The starting design is a 126-residue nanobody modelled against a secretion system C-terminal sorting domain-containing protein from a Poribacteria bacterium.

Target sequence: MGLFYERLLAQTQLLANYPNPFNSETWIPFKLAQDSIVTARIYDVTGKQIRIIELGHIAAGNYVESSKAIYWDGRTQDGEQVSSGTYFYQIEAGDYTETRKMVILK

Starting nanobody: QVQLVESGGGLVQAGGSLRLSCAASGRTSSDATMGWFRQAPGKEREIVGAILPRFDFEYYADSVRGRVTISRDYAQNTVYLQMNSLKPEDTAVYYCAALEDLRGLLYTAPENYDYWGQGTQVTVSS

Predicted structure:
Amino acid sequence: MGLFYERLLAQTQLLANYPNPFNSETWIPFKLAQDSIVTARIYDVTGKQIRIIELGHIAAGNYVESSKAIYWDGRTQDGEQVSSGTYFYQIEAGDYTETRKMVILK
Amino acid sequence: QVQLVESGGGLVQAGGSLRLSCAASGRTSSDATMGWFRQAPGKEREIVGAILPRFDFEYYADSVRGRVTISRDYAQNTVYLQMNSLKPEDTAVYYCAALEDLRGLLYTAPENYDYWGQGTQVTVSS
Repeated sequence: MGLFYERLLAQTQLLANYPNPFNSETWIPFKLAQDSIVTARIYDVTGKQIRIIELGHIAAGNYVESSKAIYWDGRTQDGEQVSSGTYFYQIEAGDYTETRKMVILK
Repeated sequence: QVQLVESGGGLVQAGGSLRLSCAASGRTSSDATMGWFRQAPGKEREIVGAILPRFDFEYYADSVRGRVTISRDYAQNTVYLQMNSLKPEDTAVYYCAALEDLRGLLYTAPENYDYWGQGTQVTVSS
């Protein structure tokens, strides 16, 4: 019963970034239920994509600790530091997609 | 179907305040994005602000930041736009709009909204 229940609850899940708010850098944790091509995208408040982070094909697992979570250094694709404010991060893993809010306070 | 009716517009002196209301009839999702837009004569409709319950977030355009507040009364199915320190350049027709399924972050673009009110005129005299 417990093992079956735990297996039924295994699902891909985007988790809250930490720290949040953050000054310069943050980690974006997620759980991956099955081997997938994983991409993270970061958007500003107007919906403009400012960064893409492509992990490629990765194995199912928990990507929660700072050594495994997605890392963002607060820079755009062109390497420019972003300003304080609200940003959104989105994960795409196979058919799974989810978006969460994060806050930069410099 | 959802119908939106704005009210509360009128003539106000510069520096004054005005509260606009947007009464919704029909069902909107509790997570629906509600936006306020305005259109001055000869200009394109532009966002004033939006409330995004899905993200517990409120957006305000730079031109009005610090002077306006959007709030929502779920019991009365009404969205409000409180405007303070009004300026002549705030003169416009104000519209409320609903975006039921925010599948991107395209809440600042009027063409992505599903339902619109008829608008209410706000005129700010110098």

Residues are numbered sequentially along each chain, without an antibody numbering scheme. All structures here are computed, and every change in binding is a prediction of interface quality, not a measurement.

The nanobody engages the target through two loops. In CDR2, Arg54 forms a salt bridge with target Glu98, Phe55 and Phe57 lie around target Phe88 and Lys101, and the backbones of Phe55 and Asp56 hydrogen-bond to that lysine. Phe57 and Tyr59 also reach Val45, in a target loop. In CDR3, Leu105 rests on the target's strand residues Tyr43 and Phe88, while Tyr107 hydrogen-bonds to the backbone of Val45.

Each trial mutates the nanobody's parent sequence, meaning the best design so far.

## Trial 1: Arg54Gln and Leu105Met

Arg54Gln with Leu105Met leaves predicted binding essentially unchanged, so the parent sequence stays. Neutral Gln54 gives up the salt bridge to target Glu98, while methionine takes over leucine's contacts with target Tyr43 and Phe88. The salt bridge appears dispensable, unless methionine offsets its loss.

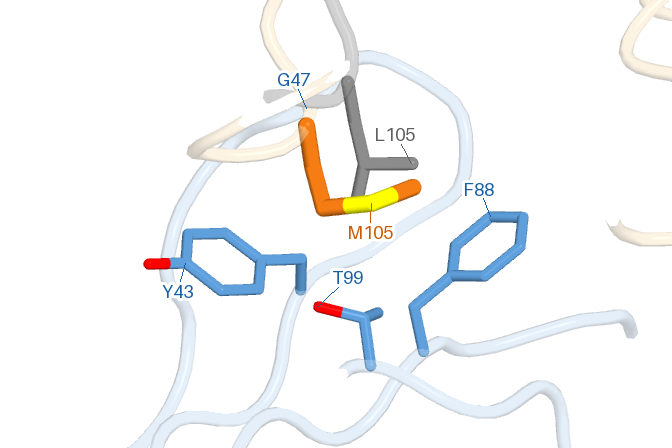
Leu105Met near target Tyr43, Phe88 and Thr99, with the old side chain in gray, the new one in orange and target residues in blue. Dashes in these pictures mark polar contacts in a single prediction; some don't hold up in repeat predictions, and the text doesn't count them.

## Trial 2: Phe55Asn and Thr108Pro

Phe55Asn with Thr108Pro is predicted to diminish binding, and both are discarded. The variant cannot be placed reliably on the target. Phe55 had covered target Phe88, Thr99 and Lys101, a surface that small, polar asparagine probably suits poorly. Thr108 had only grazed target Thr46, but proline could also distort CDR3.

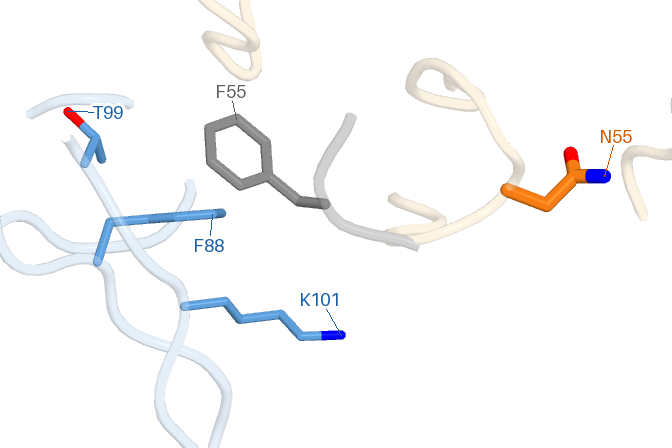
Phe55Asn, overlaid on the parent's pose, beside target Phe88, Thr99 and Lys101.

## Trial 3: Gly104His and Leu106Tyr

With Gly104His and Leu106Tyr, the modelled interaction gets stronger, and this variant becomes the parent sequence. Leu106 had no stable contact, whereas tyrosine lies against target Gly47 and Lys48. A flat ring can fit closely over glycine and along lysine's hydrocarbon stem. Nanobody Tyr59 and Tyr107 also gain contact with target Thr46, and Arg103 with target Thr97. Position 104 has no lasting contact before or after, but histidine may contribute by shaping the loop.

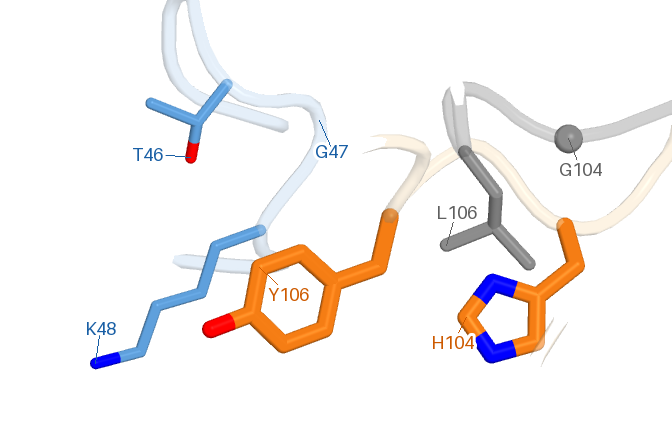
Leu106Tyr and Gly104His with target Thr46, Gly47 and Lys48.

## Trial 4: Phe55Ile and Leu105Met

Phe55Ile with Leu105Met is predicted to boost binding greatly, and both are carried forward. Ile55 keeps target Phe88 and Thr99 but loses phenylalanine's contacts with Arg100 and Lys101, including the backbone hydrogen bond. Met105 keeps target Tyr43, Phe88 and Thr99 but leaves Gly47. Meanwhile, nanobody Thr108 gains a hydrogen bond to the backbone of target Thr46.

The contacts alone hardly explain so large a gain. Compact isoleucine and flexible methionine may share the surface around Phe88 more comfortably. Leu105Met brought no net benefit in trial 1, but its partner and background differed there.

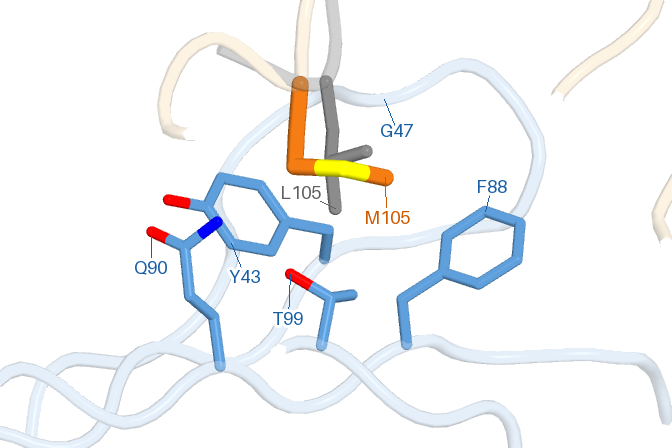
Leu105Met among target Tyr43, Gly47, Phe88, Gln90 and Thr99.

## Trial 5: Tyr106Phe and Tyr107Asp

Tyr106Phe and Tyr107Asp make the modelled interaction far weaker, and neither is kept. No dependable binding pose emerges. Position 106 loses only a hydroxyl, but position 107 trades the ring that covered target Thr46 and Gly47 for a short carboxylate, unlikely to reproduce the hydrogen bond to Val45. Aspartate is the more drastic change, though its effect is not isolated.

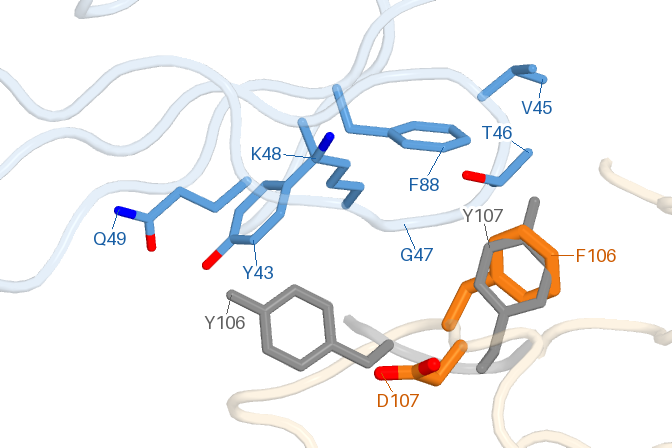
Tyr106Phe and Tyr107Asp, overlaid on the parent's pose, along target Val45 to Gln49.

## Trial 6: Tyr59Trp and Tyr107Phe

Predicted binding diminishes with Tyr59Trp and Tyr107Phe, so the parent sequence stands. Phe107 still covers the target loop from Val45 to Gly47 but, lacking a hydroxyl, loses the hydrogen bond to Val45's backbone. Trp59 only brushes target Val45 and Thr46, where tyrosine sat firmly against Thr46. Either loss could account for the decline.

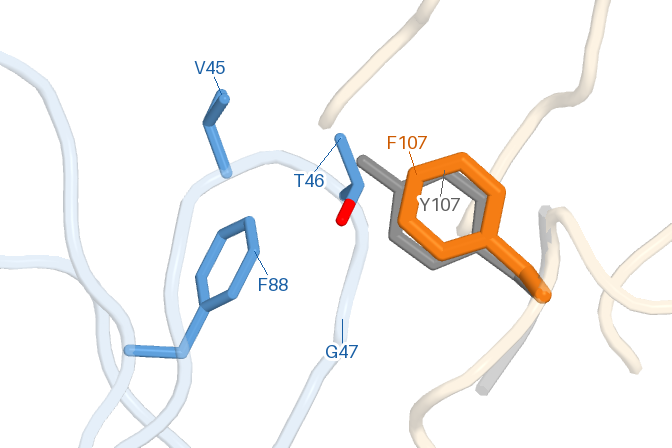
Tyr107Phe beside target Val45, Thr46, Gly47 and Phe88.

## Trial 7: Arg103Thr and Tyr106Lys

Arg103Thr with Tyr106Lys is predicted to diminish binding sharply and is dropped. The variant's position on the target is uncertain. In the parent, Arg103 forms a salt bridge with target Glu92, hydrogen-bonds to the backbone of Asp95, rests on Thr97 and bonds through its own backbone to Gln90. Threonine lacks both its reach and its charge. Lys106, meanwhile, would put a positive charge beside target Lys48.

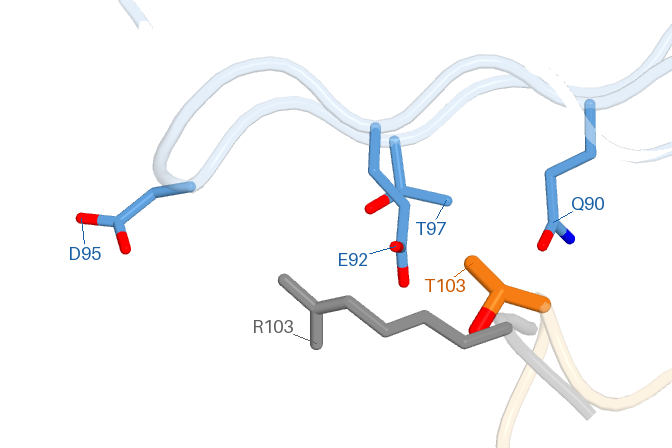
Arg103Thr near target Gln90, Glu92, Asp95 and Thr97.

## Trial 8: Arg103Lys and Met105Leu

The modelled interaction becomes much weaker with Arg103Lys and Met105Leu, and both are rejected. Lysine keeps the charge yet loses arginine's network, only skimming target Tyr43 and Gln90. This suggests that arginine's broad, hydrogen-bonding guanidinium group matters beyond its charge. Leu105 regains target Gly47 but loses Thr99, so reversing the earlier mutation may share the cost.

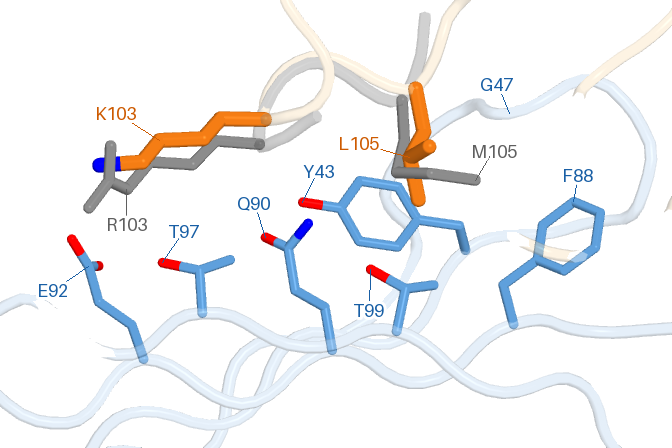
Met105Leu and Arg103Lys with target Tyr43, Phe88, Gln90, Glu92 and Thr99.

## Trial 9: Phe57Val and Thr108Asn

Phe57Val with Thr108Asn greatly diminishes predicted binding, leaving the parent sequence in place. The complex has no well-defined arrangement. Phe57 had spanned target Val45, Phe88 and Lys101, probably too wide a gap for valine. Asparagine can form hydrogen bonds, but its geometry may not reproduce threonine's bond to the backbone of target Thr46.

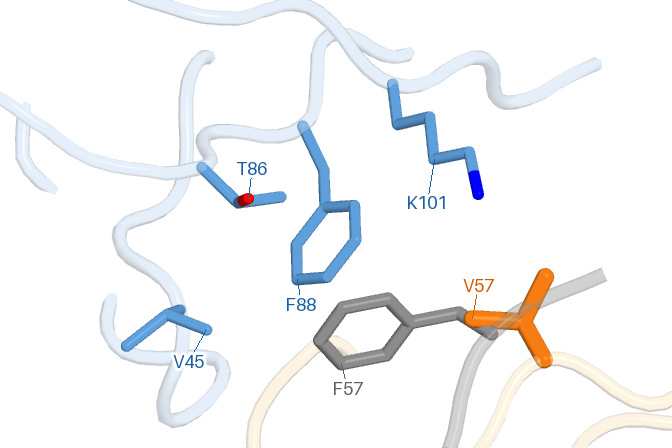
Phe57Val, overlaid on the parent's pose, among target Val45, Thr86, Phe88 and Lys101.

## Trial 10: Tyr106Asn and Tyr107Leu

Under Tyr106Asn and Tyr107Leu, the modelled interaction gets far weaker, and the pair is set aside. No convincing pose remains. Both rings that lay along target Thr46 to Lys48 are gone: asparagine offers much less surface, and leucine's side chain cannot hydrogen-bond to target Val45.

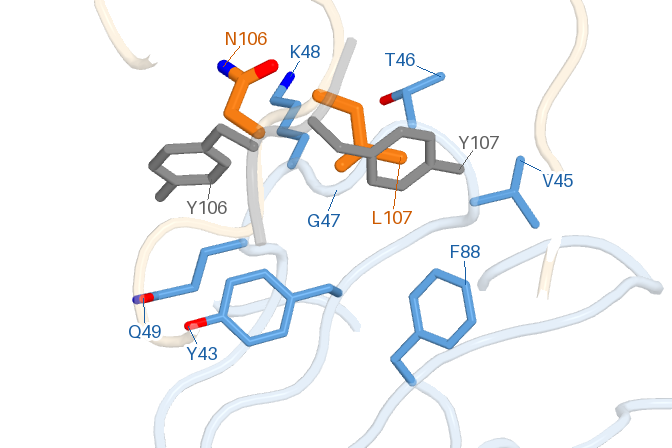
Tyr107Leu and Tyr106Asn along target Val45 to Gln49.

## Trial 11: Phe57Trp and Tyr106Arg

Phe57Trp with Tyr106Arg is predicted to diminish binding severely, so neither is adopted. Trp57 keeps target Val45 and Phe88 and reaches Thr86, but loses Lys101. Arg106 leaves target Lys48 and makes only glancing contact with Gly47. Repulsion between the positive side chains is plausible, although the larger ring at 57 may also fit less well.

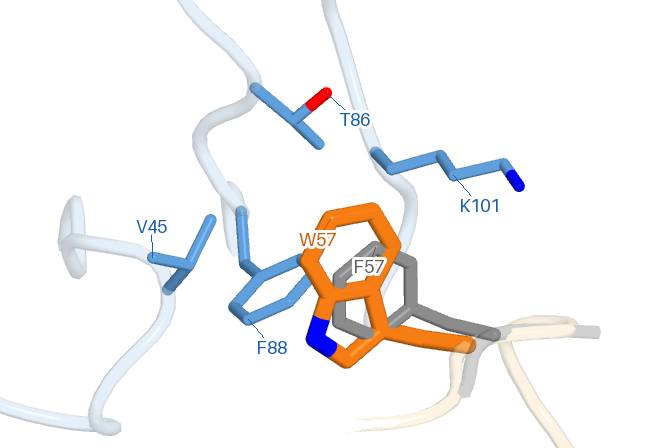
Phe57Trp among target Val45, Thr86, Phe88 and Lys101.

## Trial 12: Ile55Trp and Tyr107Trp

With Ile55Trp and Tyr107Trp, predicted binding holds about steady, and the parent sequence is retained. Trp55 keeps target Phe88 and Thr99, extends to Arg100 and Lys101, and hydrogen-bonds to Thr99 and Lys101. Trp107 preserves the bond to Val45's backbone, presumably through its indole NH, reaches target Phe88 and adds a backbone bond with Thr46. Nanobody Thr108, however, loses its own bond to Thr46. Both large rings are accommodated, yet the extra contact brings no net gain.

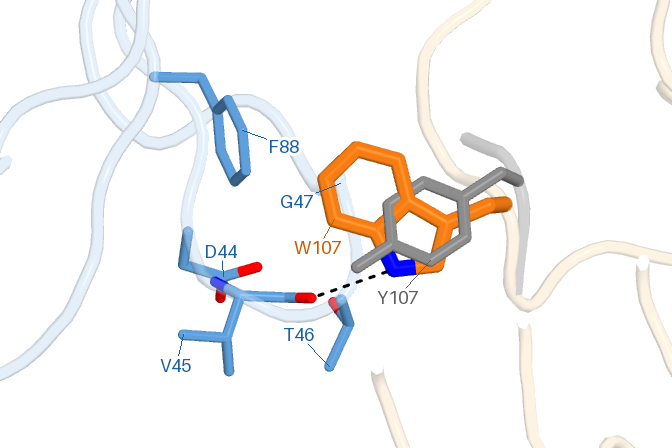
Tyr107Trp beside target Asp44 to Gly47 and Phe88.

## Trial 13: Ile55Tyr and Tyr106Gln

Ile55Tyr and Tyr106Gln leave the modelled interaction much weaker and are not carried forward. The pose is unreliable. Size alone is an unlikely problem at 55, where phenylalanine and tryptophan both fit. Tyrosine's hydroxyl may be unwelcome near target Phe88, or the cost may come from losing the ring over target Gly47 and Lys48.

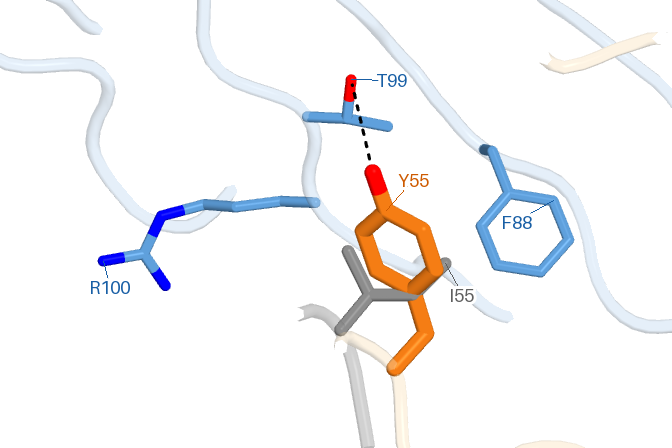
Ile55Tyr near target Phe88, Thr99 and Arg100.

## Trial 14: Ile55Gln and Phe57Trp

Predicted binding falls steeply with Ile55Gln and Phe57Trp, and both are discarded. The nanobody finds no clear resting place. Both original side chains touched target Phe88, and the mutations would bring a polar amide and a bulkier ring to that hydrophobic patch. Trp57 still gave a defined pose in trial 11, which casts some suspicion on glutamine.

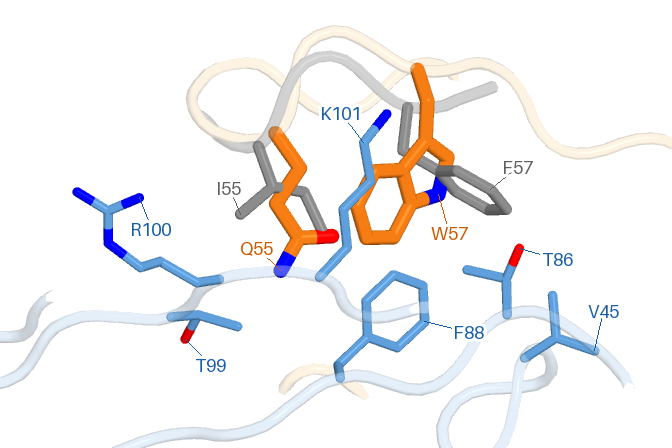
Phe57Trp and Ile55Gln, overlaid on the parent's pose, around target Val45, Phe88, Thr99 and Lys101.

## Trial 15: Arg103Ile and Tyr106Ser

Arg103Ile with Tyr106Ser is predicted to diminish binding greatly, so the parent sequence remains. Ile103 preserves the backbone bond to target Gln90 and the contact with Thr97, but loses the polar links to Glu92 and Asp95. Little Ser106 scarcely reaches target Gly47 and misses Lys48. Main-chain bonds can survive a substitution while the side chain's contribution disappears.

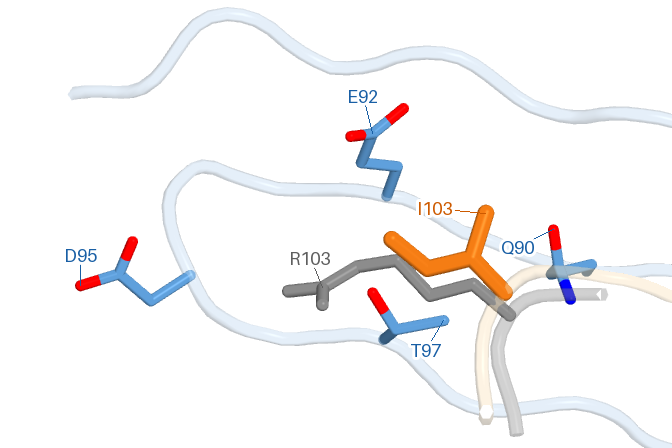
Arg103Ile near target Gln90, Glu92, Asp95 and Thr97.

## Trial 16: Ile55Glu and Met105Trp

The modelled interaction gets far weaker with Ile55Glu and Met105Trp, and neither is retained. No trustworthy pose is found. Both parent residues lay against target Phe88 and Thr99. Glutamate would bring a charge onto that surface, near the target's own Glu98, and rigid tryptophan may crowd the space methionine occupied beside target Tyr43.

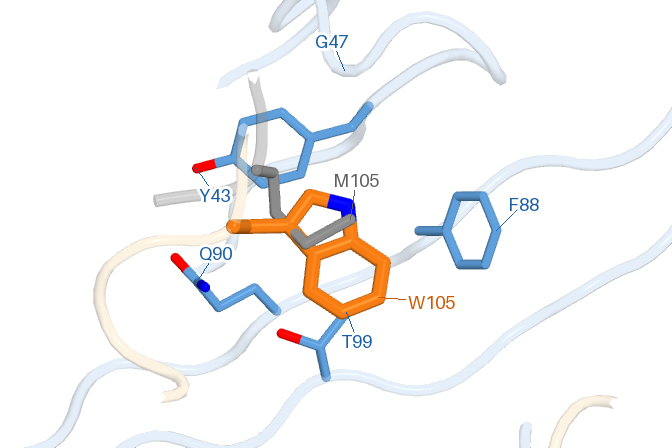
Met105Trp among target Tyr43, Gly47, Phe88, Gln90 and Thr99.

## Trial 17: Leu102Phe and Thr108Ser

Leu102Phe with Thr108Ser is predicted to boost binding, and the variant becomes the parent sequence. Serine keeps threonine's contact and hydrogen bond with target Thr46, so the methyl group seems unnecessary. Position 102 remains peripheral, trading faint contact with target Gln90 and Thr99 for faint contact with Thr97. Nanobody Asp56 even loses its backbone bond to target Lys101. These contacts do not explain the gain.

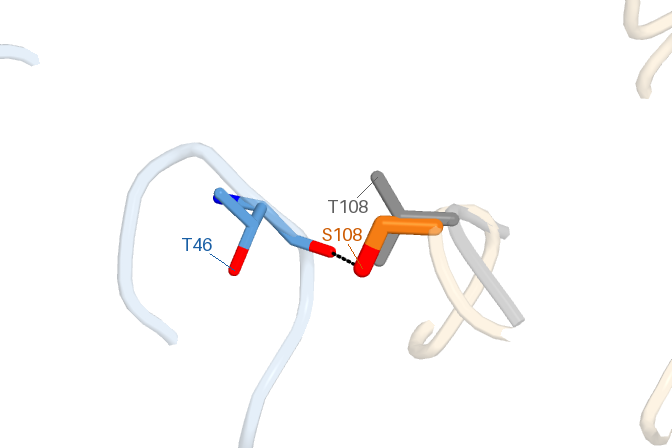
Thr108Ser beside target Thr46.

## Trial 18: Ile55His and Phe57Tyr

Ile55His and Phe57Tyr make the modelled interaction much weaker and are rejected. The variant's placement is doubtful. Histidine brings polar nitrogens toward target Phe88 and Thr99, while tyrosine adds a hydroxyl where phenylalanine nestled among target Val45, Thr86, Phe88 and Lys101. Burying either group without a hydrogen-bonding partner could be costly.

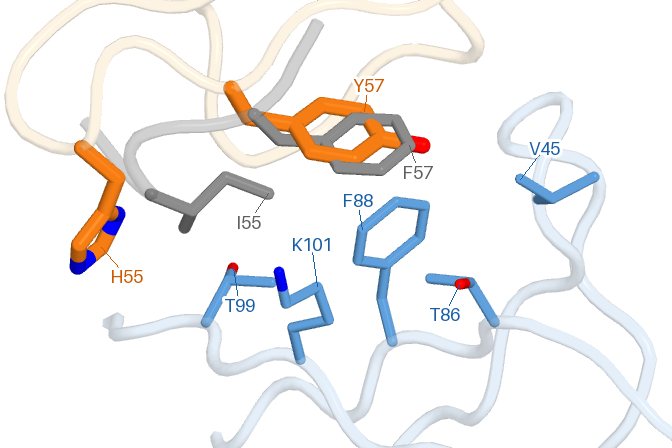
Phe57Tyr and Ile55His, overlaid on the parent's pose, around target Val45, Thr86, Phe88, Thr99 and Lys101.

## The resulting design

The best design is the variant from trial 17, carrying Phe55Ile, Leu102Phe, Gly104His, Leu105Met, Leu106Tyr and Thr108Ser. It has a confidently modelled interface and is predicted to bind far better than the starting nanobody.

Final sequence: QVQLVESGGGLVQAGGSLRLSCAASGRTSSDATMGWFRQAPGKEREIVGAILPRIDFEYYADSVRGRVTISRDYAQNTVYLQMNSLKPEDTAVYYCAALEDFRHMYYSAPENYDYWGQGTQVTVSS

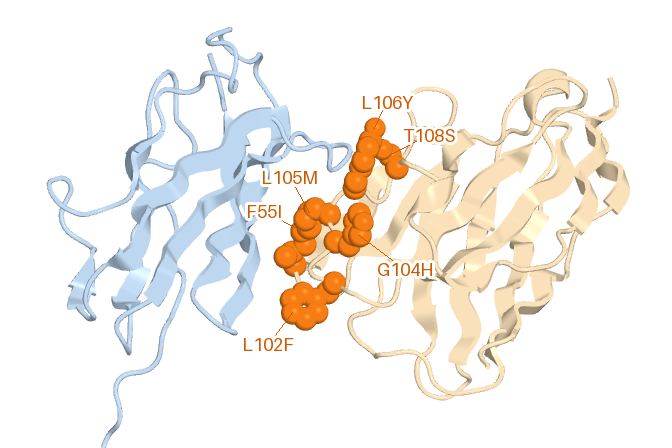
The final complex, with the target in pale blue, the nanobody in pale orange and side chains that differ from the start as orange spheres.

## What the predictions favor

Because the mutations came in pairs, preferences at individual positions are inferences. Around target Phe88, the predictions favor hydrophobic nanobody side chains: isoleucine at 55, phenylalanine at 57 and methionine at 105. Position 55 also accommodates phenylalanine or tryptophan.

Along the target loop from Val45 to Lys48, they favor rings and hydrogen bonds to the backbone. This means tyrosine at 59 and 106, an aromatic hydrogen-bond donor at 107 (tyrosine or tryptophan), and a small hydroxyl-bearing residue at 108.

Arginine is preferred at 103, where it holds target Gln90 and Thr97 and, in some models, reaches Glu92 and Asp95. The salt bridge from Arg54 to target Glu98 persists but appears less important.

The predictions argue against polar or charged groups at 55, a change of ring at 57, tryptophan at 105, and small or positively charged side chains at 106. They also discourage losing the donor at 107, placing proline or asparagine at 108, or replacing Arg103, even with lysine.